Researcher: The target is a STAS domain-containing protein from Streptomyces: MLLSHLFDGGVLIVRLHEGLDVGTRGAAVWEFEALLGSYRPRTVVMELPPAAGAAVVSTVLRAERLCRAAGASLALVARHLSEAQGALRSHGLEVHATASQAIQSVESARSDADRDAAAA

The starting minibinder has 70 residues: SEYEKARRLALAIRARMRRIRDDSSADAEEEREFARQALRYNIRKYRRRGGSEEDRELARLFQEVLNEIN

Predicted starting complex, target first:
Amino acid sequence: MLLSHLFDGGVLIVRLHEGLDVGTRGAAVWEFEALLGSYRPRTVVMELPPAAGAAVVSTVLRAERLCRAAGASLALVARHLSEAQGALRSHGLEVHATASQAIQSVESARSDADRDAAAA
Amino acid sequence: SEYEKARRLALAIRARMRRIRDDSSADAEEEREFARQALRYNIRKYRRRGGSEEDRELARLFQEVLNEIN
Repeated sequence: MLLSHLFDGGVLIVRLHEGLDVGTRGAAVWEFEALLGSYRPRTVVMELPPAAGAAVVSTVLRAERLCRAAGASLALVARHLSEAQGALRSHGLEVHATASQAIQSVESARSDADRDAAAA
Repeated sequence: SEYEKARRLALAIRARMRRIRDDSSADAEEEREFARQALRYNIRKYRRRGGSEEDRELARLFQEVLNEIN
């Protein structure tokens, strides 16, 4: 498979595997779409593969659109430097070094949004 | 095996493209373009390897799927 996953406490953690390239990226998006439908998570943490390139970037961008449509927050994790990090940041996506940092970032943003809505 | 995974991929692309055949949305058109790119990529991959009957069979299968969606 192109993805592995763990679901706990409303958080879906997805790891993109190294076999993801132009030939397989579409199927990876279909696998992710199915996971969203099955688990209905509040938050998705997506871990990039070590040598992430353009196929990974396009997969993540499509995954982000799916998360937005489903009302889920998306946080990205990259343990290794790659060209994908710069490309994703240029599209306005934050990339964290660890899953803990990614989850914390999403939870802080949600808290801020809740506080802002209550103040209005 | 790689052969079985690649064969399942080709058939999965075919099934998905049949499901969205009449969908005219921008998202569906993006999926079709990505599918064409994936099919061309896999055709080239298995033709370049070309050393086994399995590789030749895979290249033909991906080509047949591409022909169906064009």

Where do they meet?

Modeller: The binder's first two helices cover a mostly helical site including target W30, E33, R25, R62 and R65, and the loop around target G23. All structures and binding outcomes here are computed predictions, not measurements.

Researcher: The first trial makes the replacements A12M in helix 1 and N42F in helix 2. The old residues graze target W30 and G23, respectively. What happens to the strength of the complex?

Modeller: It is predicted to rise, making this the running best. M12 rests against target W30, E33 and A34, and F42 against target A27 and E31. The pose shifts, and added nonpolar contact probably outweighs the polar links lost elsewhere.

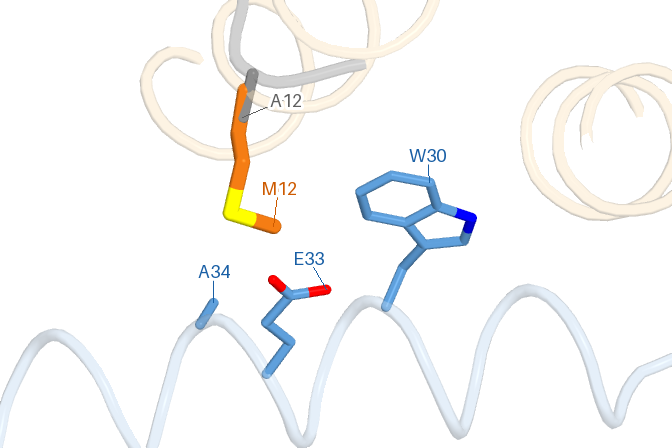
A12M beside target W30, E33 and A34, with the old binder overlaid on the new pose (old side chain gray, new orange, target blue). Dashes in these pictures mark polar contacts in a single prediction; only those that persist from model to model count as bonds in the text.

Researcher: Binder I13 touches target W30, and binder Y41 touches target L2, T24 and A27. Is I13F with Y41I a gain-of-binding variant?

Modeller: No, predicted binding falls sharply, and no reliable pose emerges. Phenylalanine may crowd the tryptophan, or isoleucine may lack tyrosine's reach.

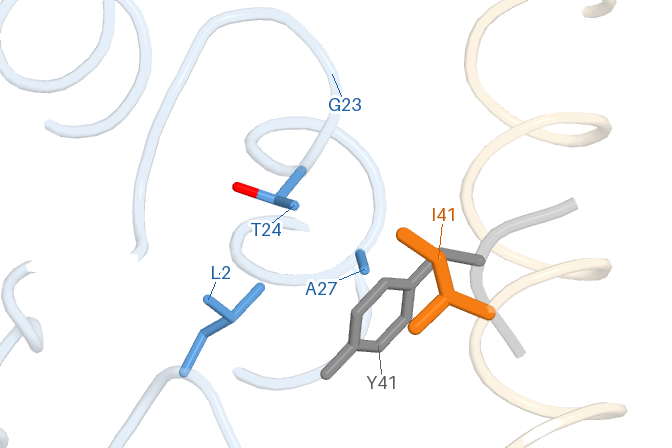
Y41I with target L2, G23, T24 and A27.

Researcher: Binder R16 meets target W30 and E33, while binder F34 lies against target R25, G26, V29 and R62. Is R16K with F34D favourable or unfavourable?

Modeller: Favourable in the prediction, so both carry forward. K16 keeps arginine's contacts, and D34 forms salt bridges with target R25 and R62. An acid plausibly suits this positive patch, though neither replacement is tested alone.

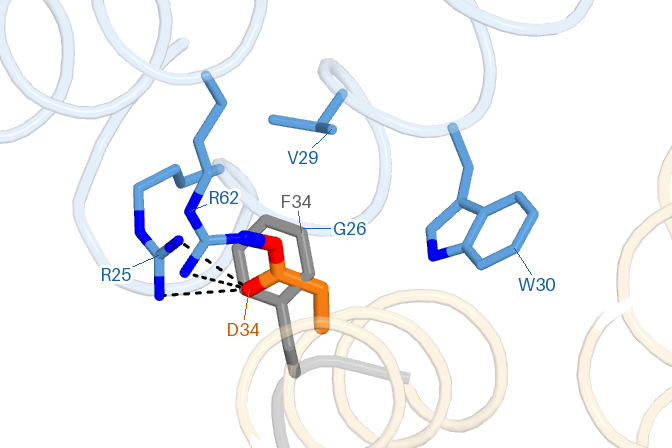
F34D with target R25, G26, V29 and R62.

Researcher: Binder M12, K16 and A38 all touch target W30, and K16 pairs with target E33. Do M12Q, K16L and A38L compromise recognition?

Modeller: Yes, predicted recognition suffers badly, leaving no dependable pose. Losing the salt bridge, making position 12 polar or crowding position 38 could each contribute.

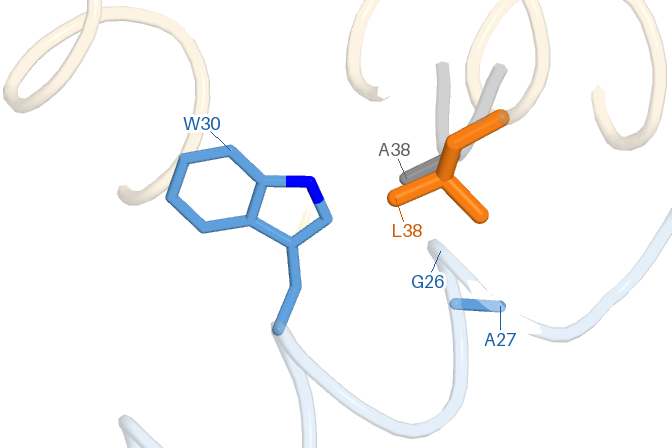
A38L with target G26, A27 and W30.

Researcher: Binder M12 covers target W30, binder E30 pairs with target R62 and R65, and binder Q37 hydrogen-bonds to the target backbone at V22 and G26. Could M12L, E30Q and Q37E cost some grip?

Modeller: Yes, the modelled grip loosens greatly, and the binder's placement is uncertain. Neutralising E30 is one possible cause.

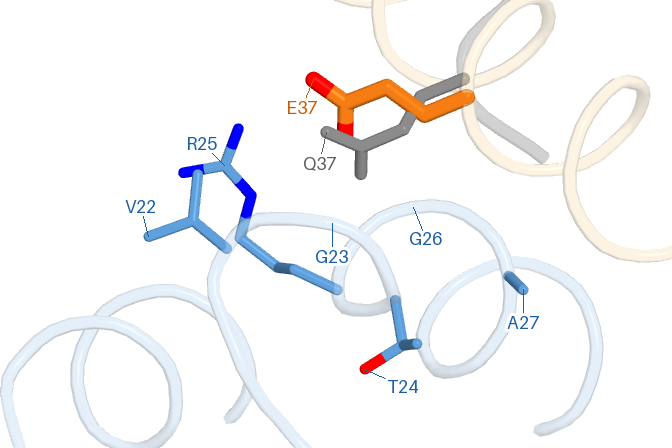
Q37E with target V22, R25 and G26.

Researcher: Does E30Y alone, replacing that partner of target R62 and R65, bring stronger binding than the running best?

Modeller: No, predicted binding weakens. Y30 hydrogen-bonds to target R25 and S58, but the old salt bridges disappear, as does the one from binder D34 to target R62. Hydrogen bonds seem a poor substitute for charge here.

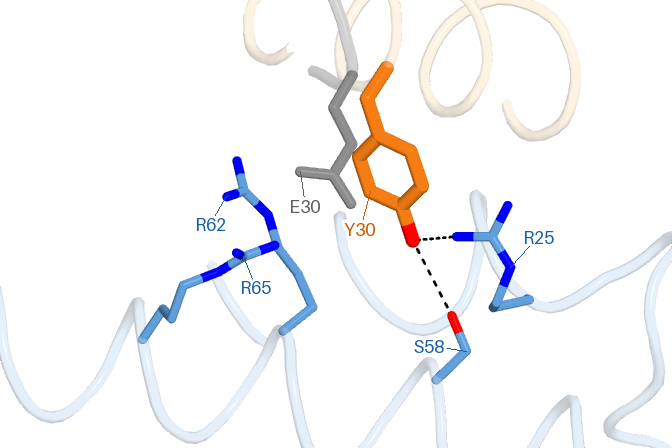
E30Y with target R25, S58, R62 and R65.

Researcher: Binder Q37 holds the target backbone, and binder F42 touches target A27 and E31. What do Q37E and F42N do to the complex?

Modeller: They are predicted to weaken it. E37 pairs with target R25, and N42 hydrogen-bonds to the backbone of target G23. However, the pose shifts and binder L9 and M12 lose packing, suggesting that the phenyl ring helps seat the binder.

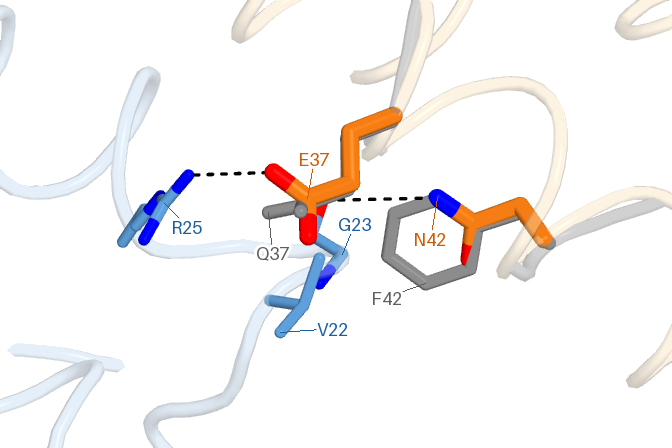
Q37E and F42N with target V22, G23 and R25, the old binder overlaid on the new pose.

Researcher: Binder E31 sits near the like charge of target E33. Should E31V count as a gain-of-binding variant?

Modeller: Yes, the predicted gain is large, and it becomes the running best. V31 nestles against target W30, and binder D34 adds packing with target R62. Valine probably both relieves repulsion and helps bury the tryptophan.

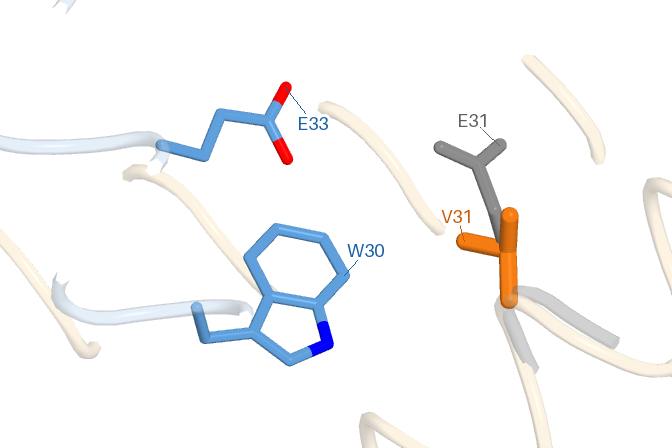
E31V with target W30 and E33.

Researcher: Binder L9 and K16 both contact target W30, with K16 also bridging to target E33. Is L9Y with K16R favourable or unfavourable?

Modeller: Strongly unfavourable in the prediction, with no trustworthy pose. Arginine fits at 16 in the starting design, so tyrosine's bulk is a suspect, but the trial cannot separate them.

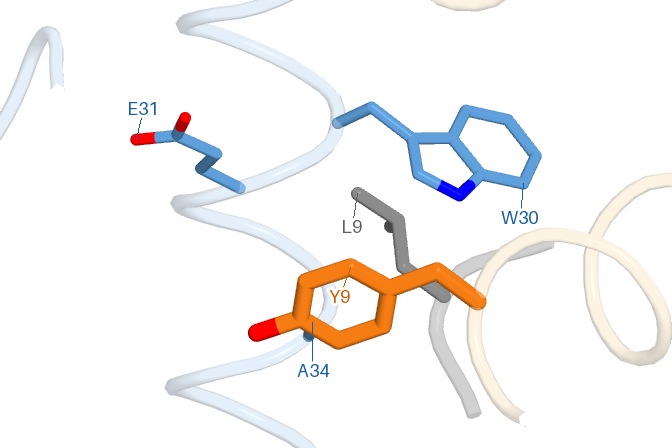
L9Y with target W30, E31 and A34.

Researcher: Binder E30 still pairs with target R62 and R65. Does E30A compromise recognition?

Modeller: Yes, severely, according to the prediction. A30 only brushes target R62, and binder D34 loses its packing there. Together with the tyrosine result, this suggests that position 30 needs its negative charge.

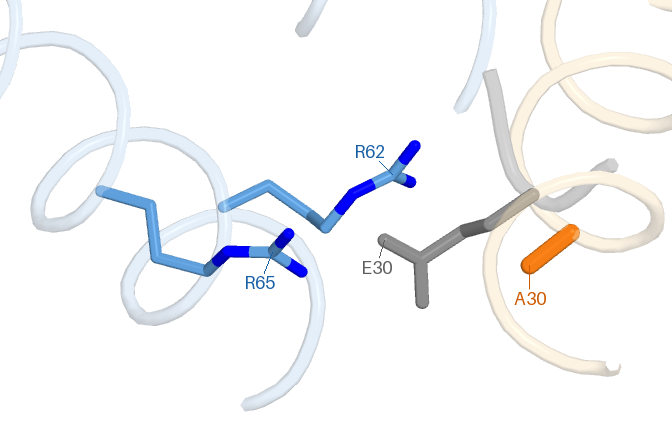
E30A with target R62 and R65.

Researcher: Binder A6 and G50 make no lasting target contact, while binder Q37 hydrogen-bonds to the backbone of target G26. Could A6G, Q37E and G50A cost some grip?

Modeller: No, the modelled grip tightens, and all three are kept. E37 retains the hydrogen bond and pairs with target R25, which loses its bridge to binder D34. That new pairing may help, though the other replacements could act indirectly. The earlier losses involving Q37E may reflect its companions.

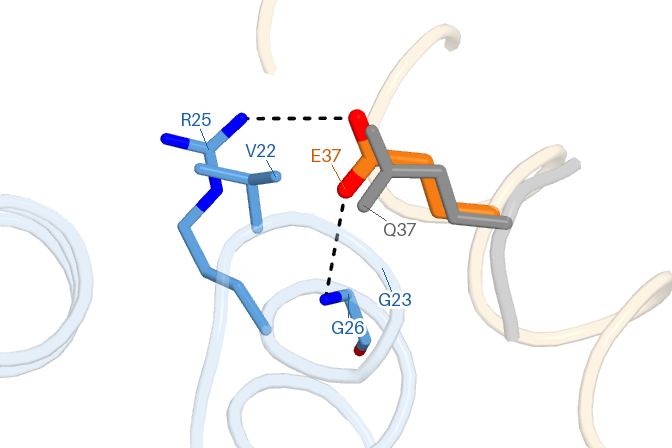
Q37E with target V22, G23, R25 and G26.

Researcher: Binder M12 spans target W30, E33 and A34, whereas binder R18 and A59 have no regular target partner. Do M12A, R18E and A59L bring stronger binding?

Modeller: No, computed binding weakens. A12 only grazes target W30, and the other two remain off the interface. Losing methionine's reach is the simplest explanation.

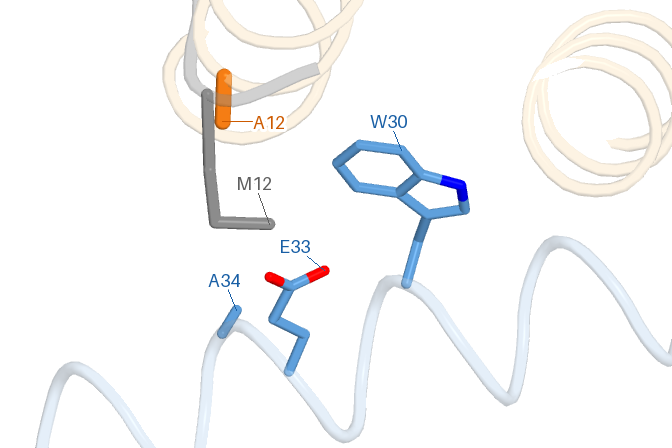
M12A with target W30, E33 and A34.

Researcher: Binder K16 and M17 lie against target W30, and K16 pairs with target E33. What do K16Y and M17I do to the complex?

Modeller: They are predicted to weaken it greatly, and no pose is convincing. Tyrosine cannot supply the salt bridge, and branched isoleucine may fit less well than flexible methionine.

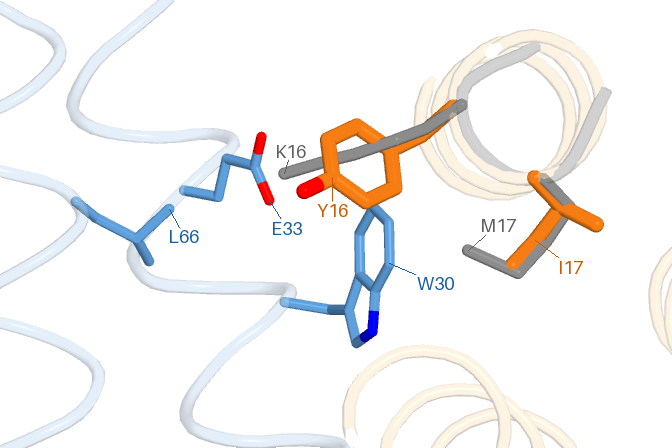
K16Y and M17I with target W30, E33 and L66, the variant overlaid on the earlier pose.

Researcher: Binder V31 touches target W30, and binder K16 touches target W30 and E33. Is K16R with V31L a gain-of-binding variant?

Modeller: No, it loses a great deal of predicted binding. Both new residues keep the same partners, so the contacts do not explain the drop.

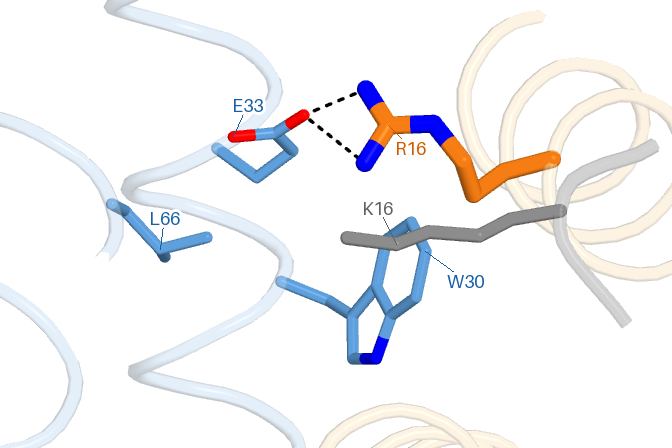
K16R with target W30, E33 and L66.

Researcher: Binder I13 meets target W30, and binder A38 sits against target G26, A27 and W30. Is I13T with A38L favourable or unfavourable?

Modeller: Very unfavourable as modelled, and the binder cannot be placed reliably. Threonine offers less nonpolar surface, while leucine may not fit so close to the target helix.

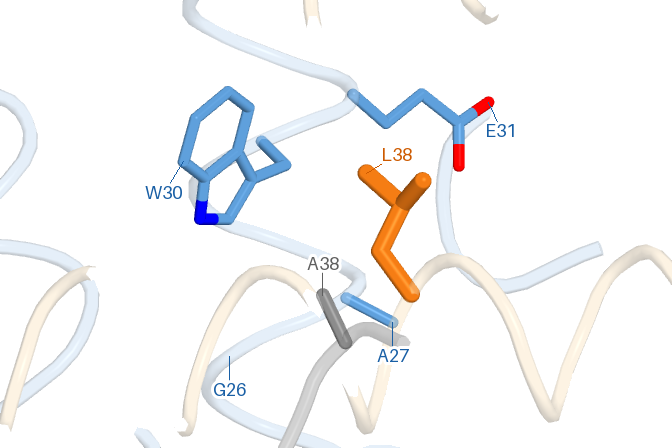
A38L with target G26, A27, W30 and E31.

Researcher: Binder K16, V31 and A38 all border target W30. Do K16R, V31G and A38F compromise recognition?

Modeller: Yes, predicted recognition is far poorer, with no credible pose. Glycine removes a packing side chain and can destabilise a helix, and phenylalanine may clash, but no single cause is isolated.

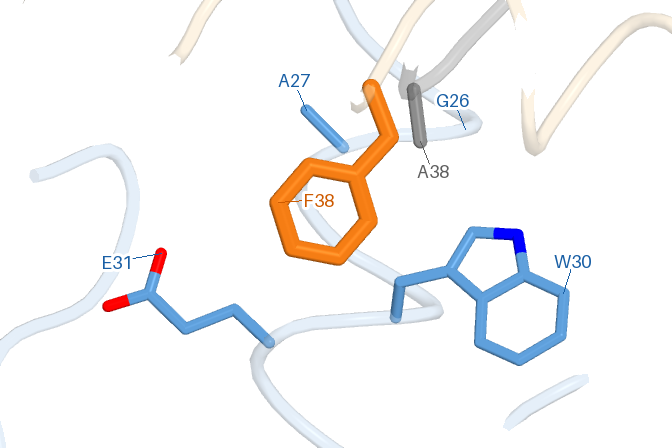
A38F with target G26, A27, W30 and E31.

Researcher: Binder I13 leans on target W30. Could I13L, a swap between isomers, cost some grip?

Modeller: Yes, the predicted grip loosens greatly. L13 still touches that tryptophan, but binder M12, D34 and A38 lose packing against target E33, G26 and W30, respectively. The different branching seems to disturb the fit of both helices.

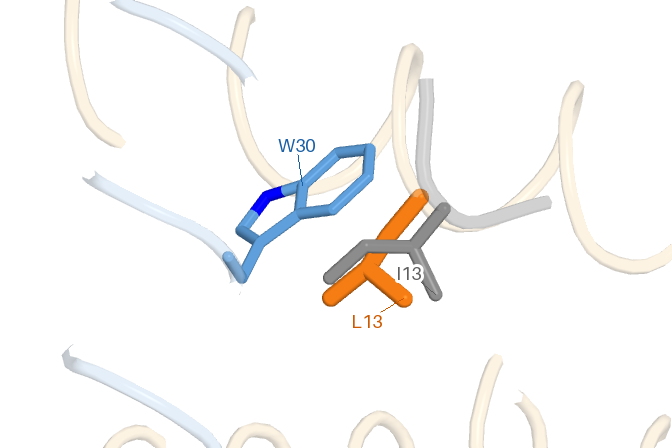
I13L with target W30.

Researcher: Binder V31 touches target W30, while binder D34 meets target G26 and pairs with target R62. Do V31E and D34Y bring stronger binding than the running best?

Modeller: No, predicted binding is much weaker. Binder E31 now pairs with target R62, and Y34 contacts target R25, V29, S58 and R62. These gains apparently cannot replace the valine's packing and the aspartate's charge.

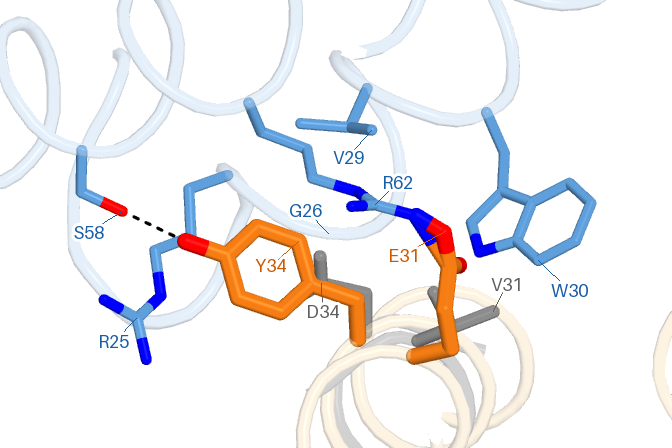
V31E and D34Y with target R25, V29, W30, S58 and R62.

Researcher: Which design is best overall?

Modeller: The one carrying A6G, A12M, R16K, E31V, F34D, Q37E, N42F and G50A. It has a confidently modelled interface and is predicted to bind far better than the start: SEYEKGRRLALMIRAKMRRIRDDSSADAEEVREDAREALRYFIRKYRRRAGSEEDRELARLFQEVLNEIN

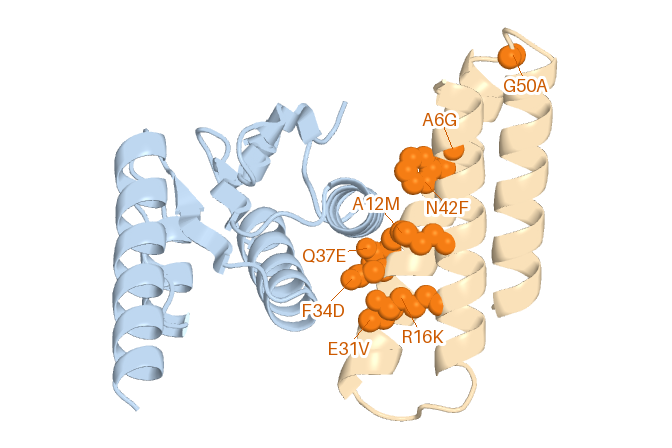
The whole final complex, with the target pale blue, the binder pale orange and side chains that differ from the start as orange spheres.

Researcher: What does this target want from a binder?

Modeller: The predictions favour a snug nonpolar pocket around target W30, built from binder L9, M12, I13, M17, V31, A35 and A38, with binder K16 lining it and pairing with target E33. They favour acids at binder positions 30, 34 and 37, facing the target's arginines, and aromatic rings at binder 41 and 42, beside target A27. Single replacements give the clearest support for isoleucine at 13, glutamate at 30 and valine at 31.

They disfavour neutralising binder position 30, putting an acid at 31 or reshaping 13. Enlarging 9 or 38, shortening 12 and replacing the lysine at 16 also look risky, although that evidence comes only from combined replacements.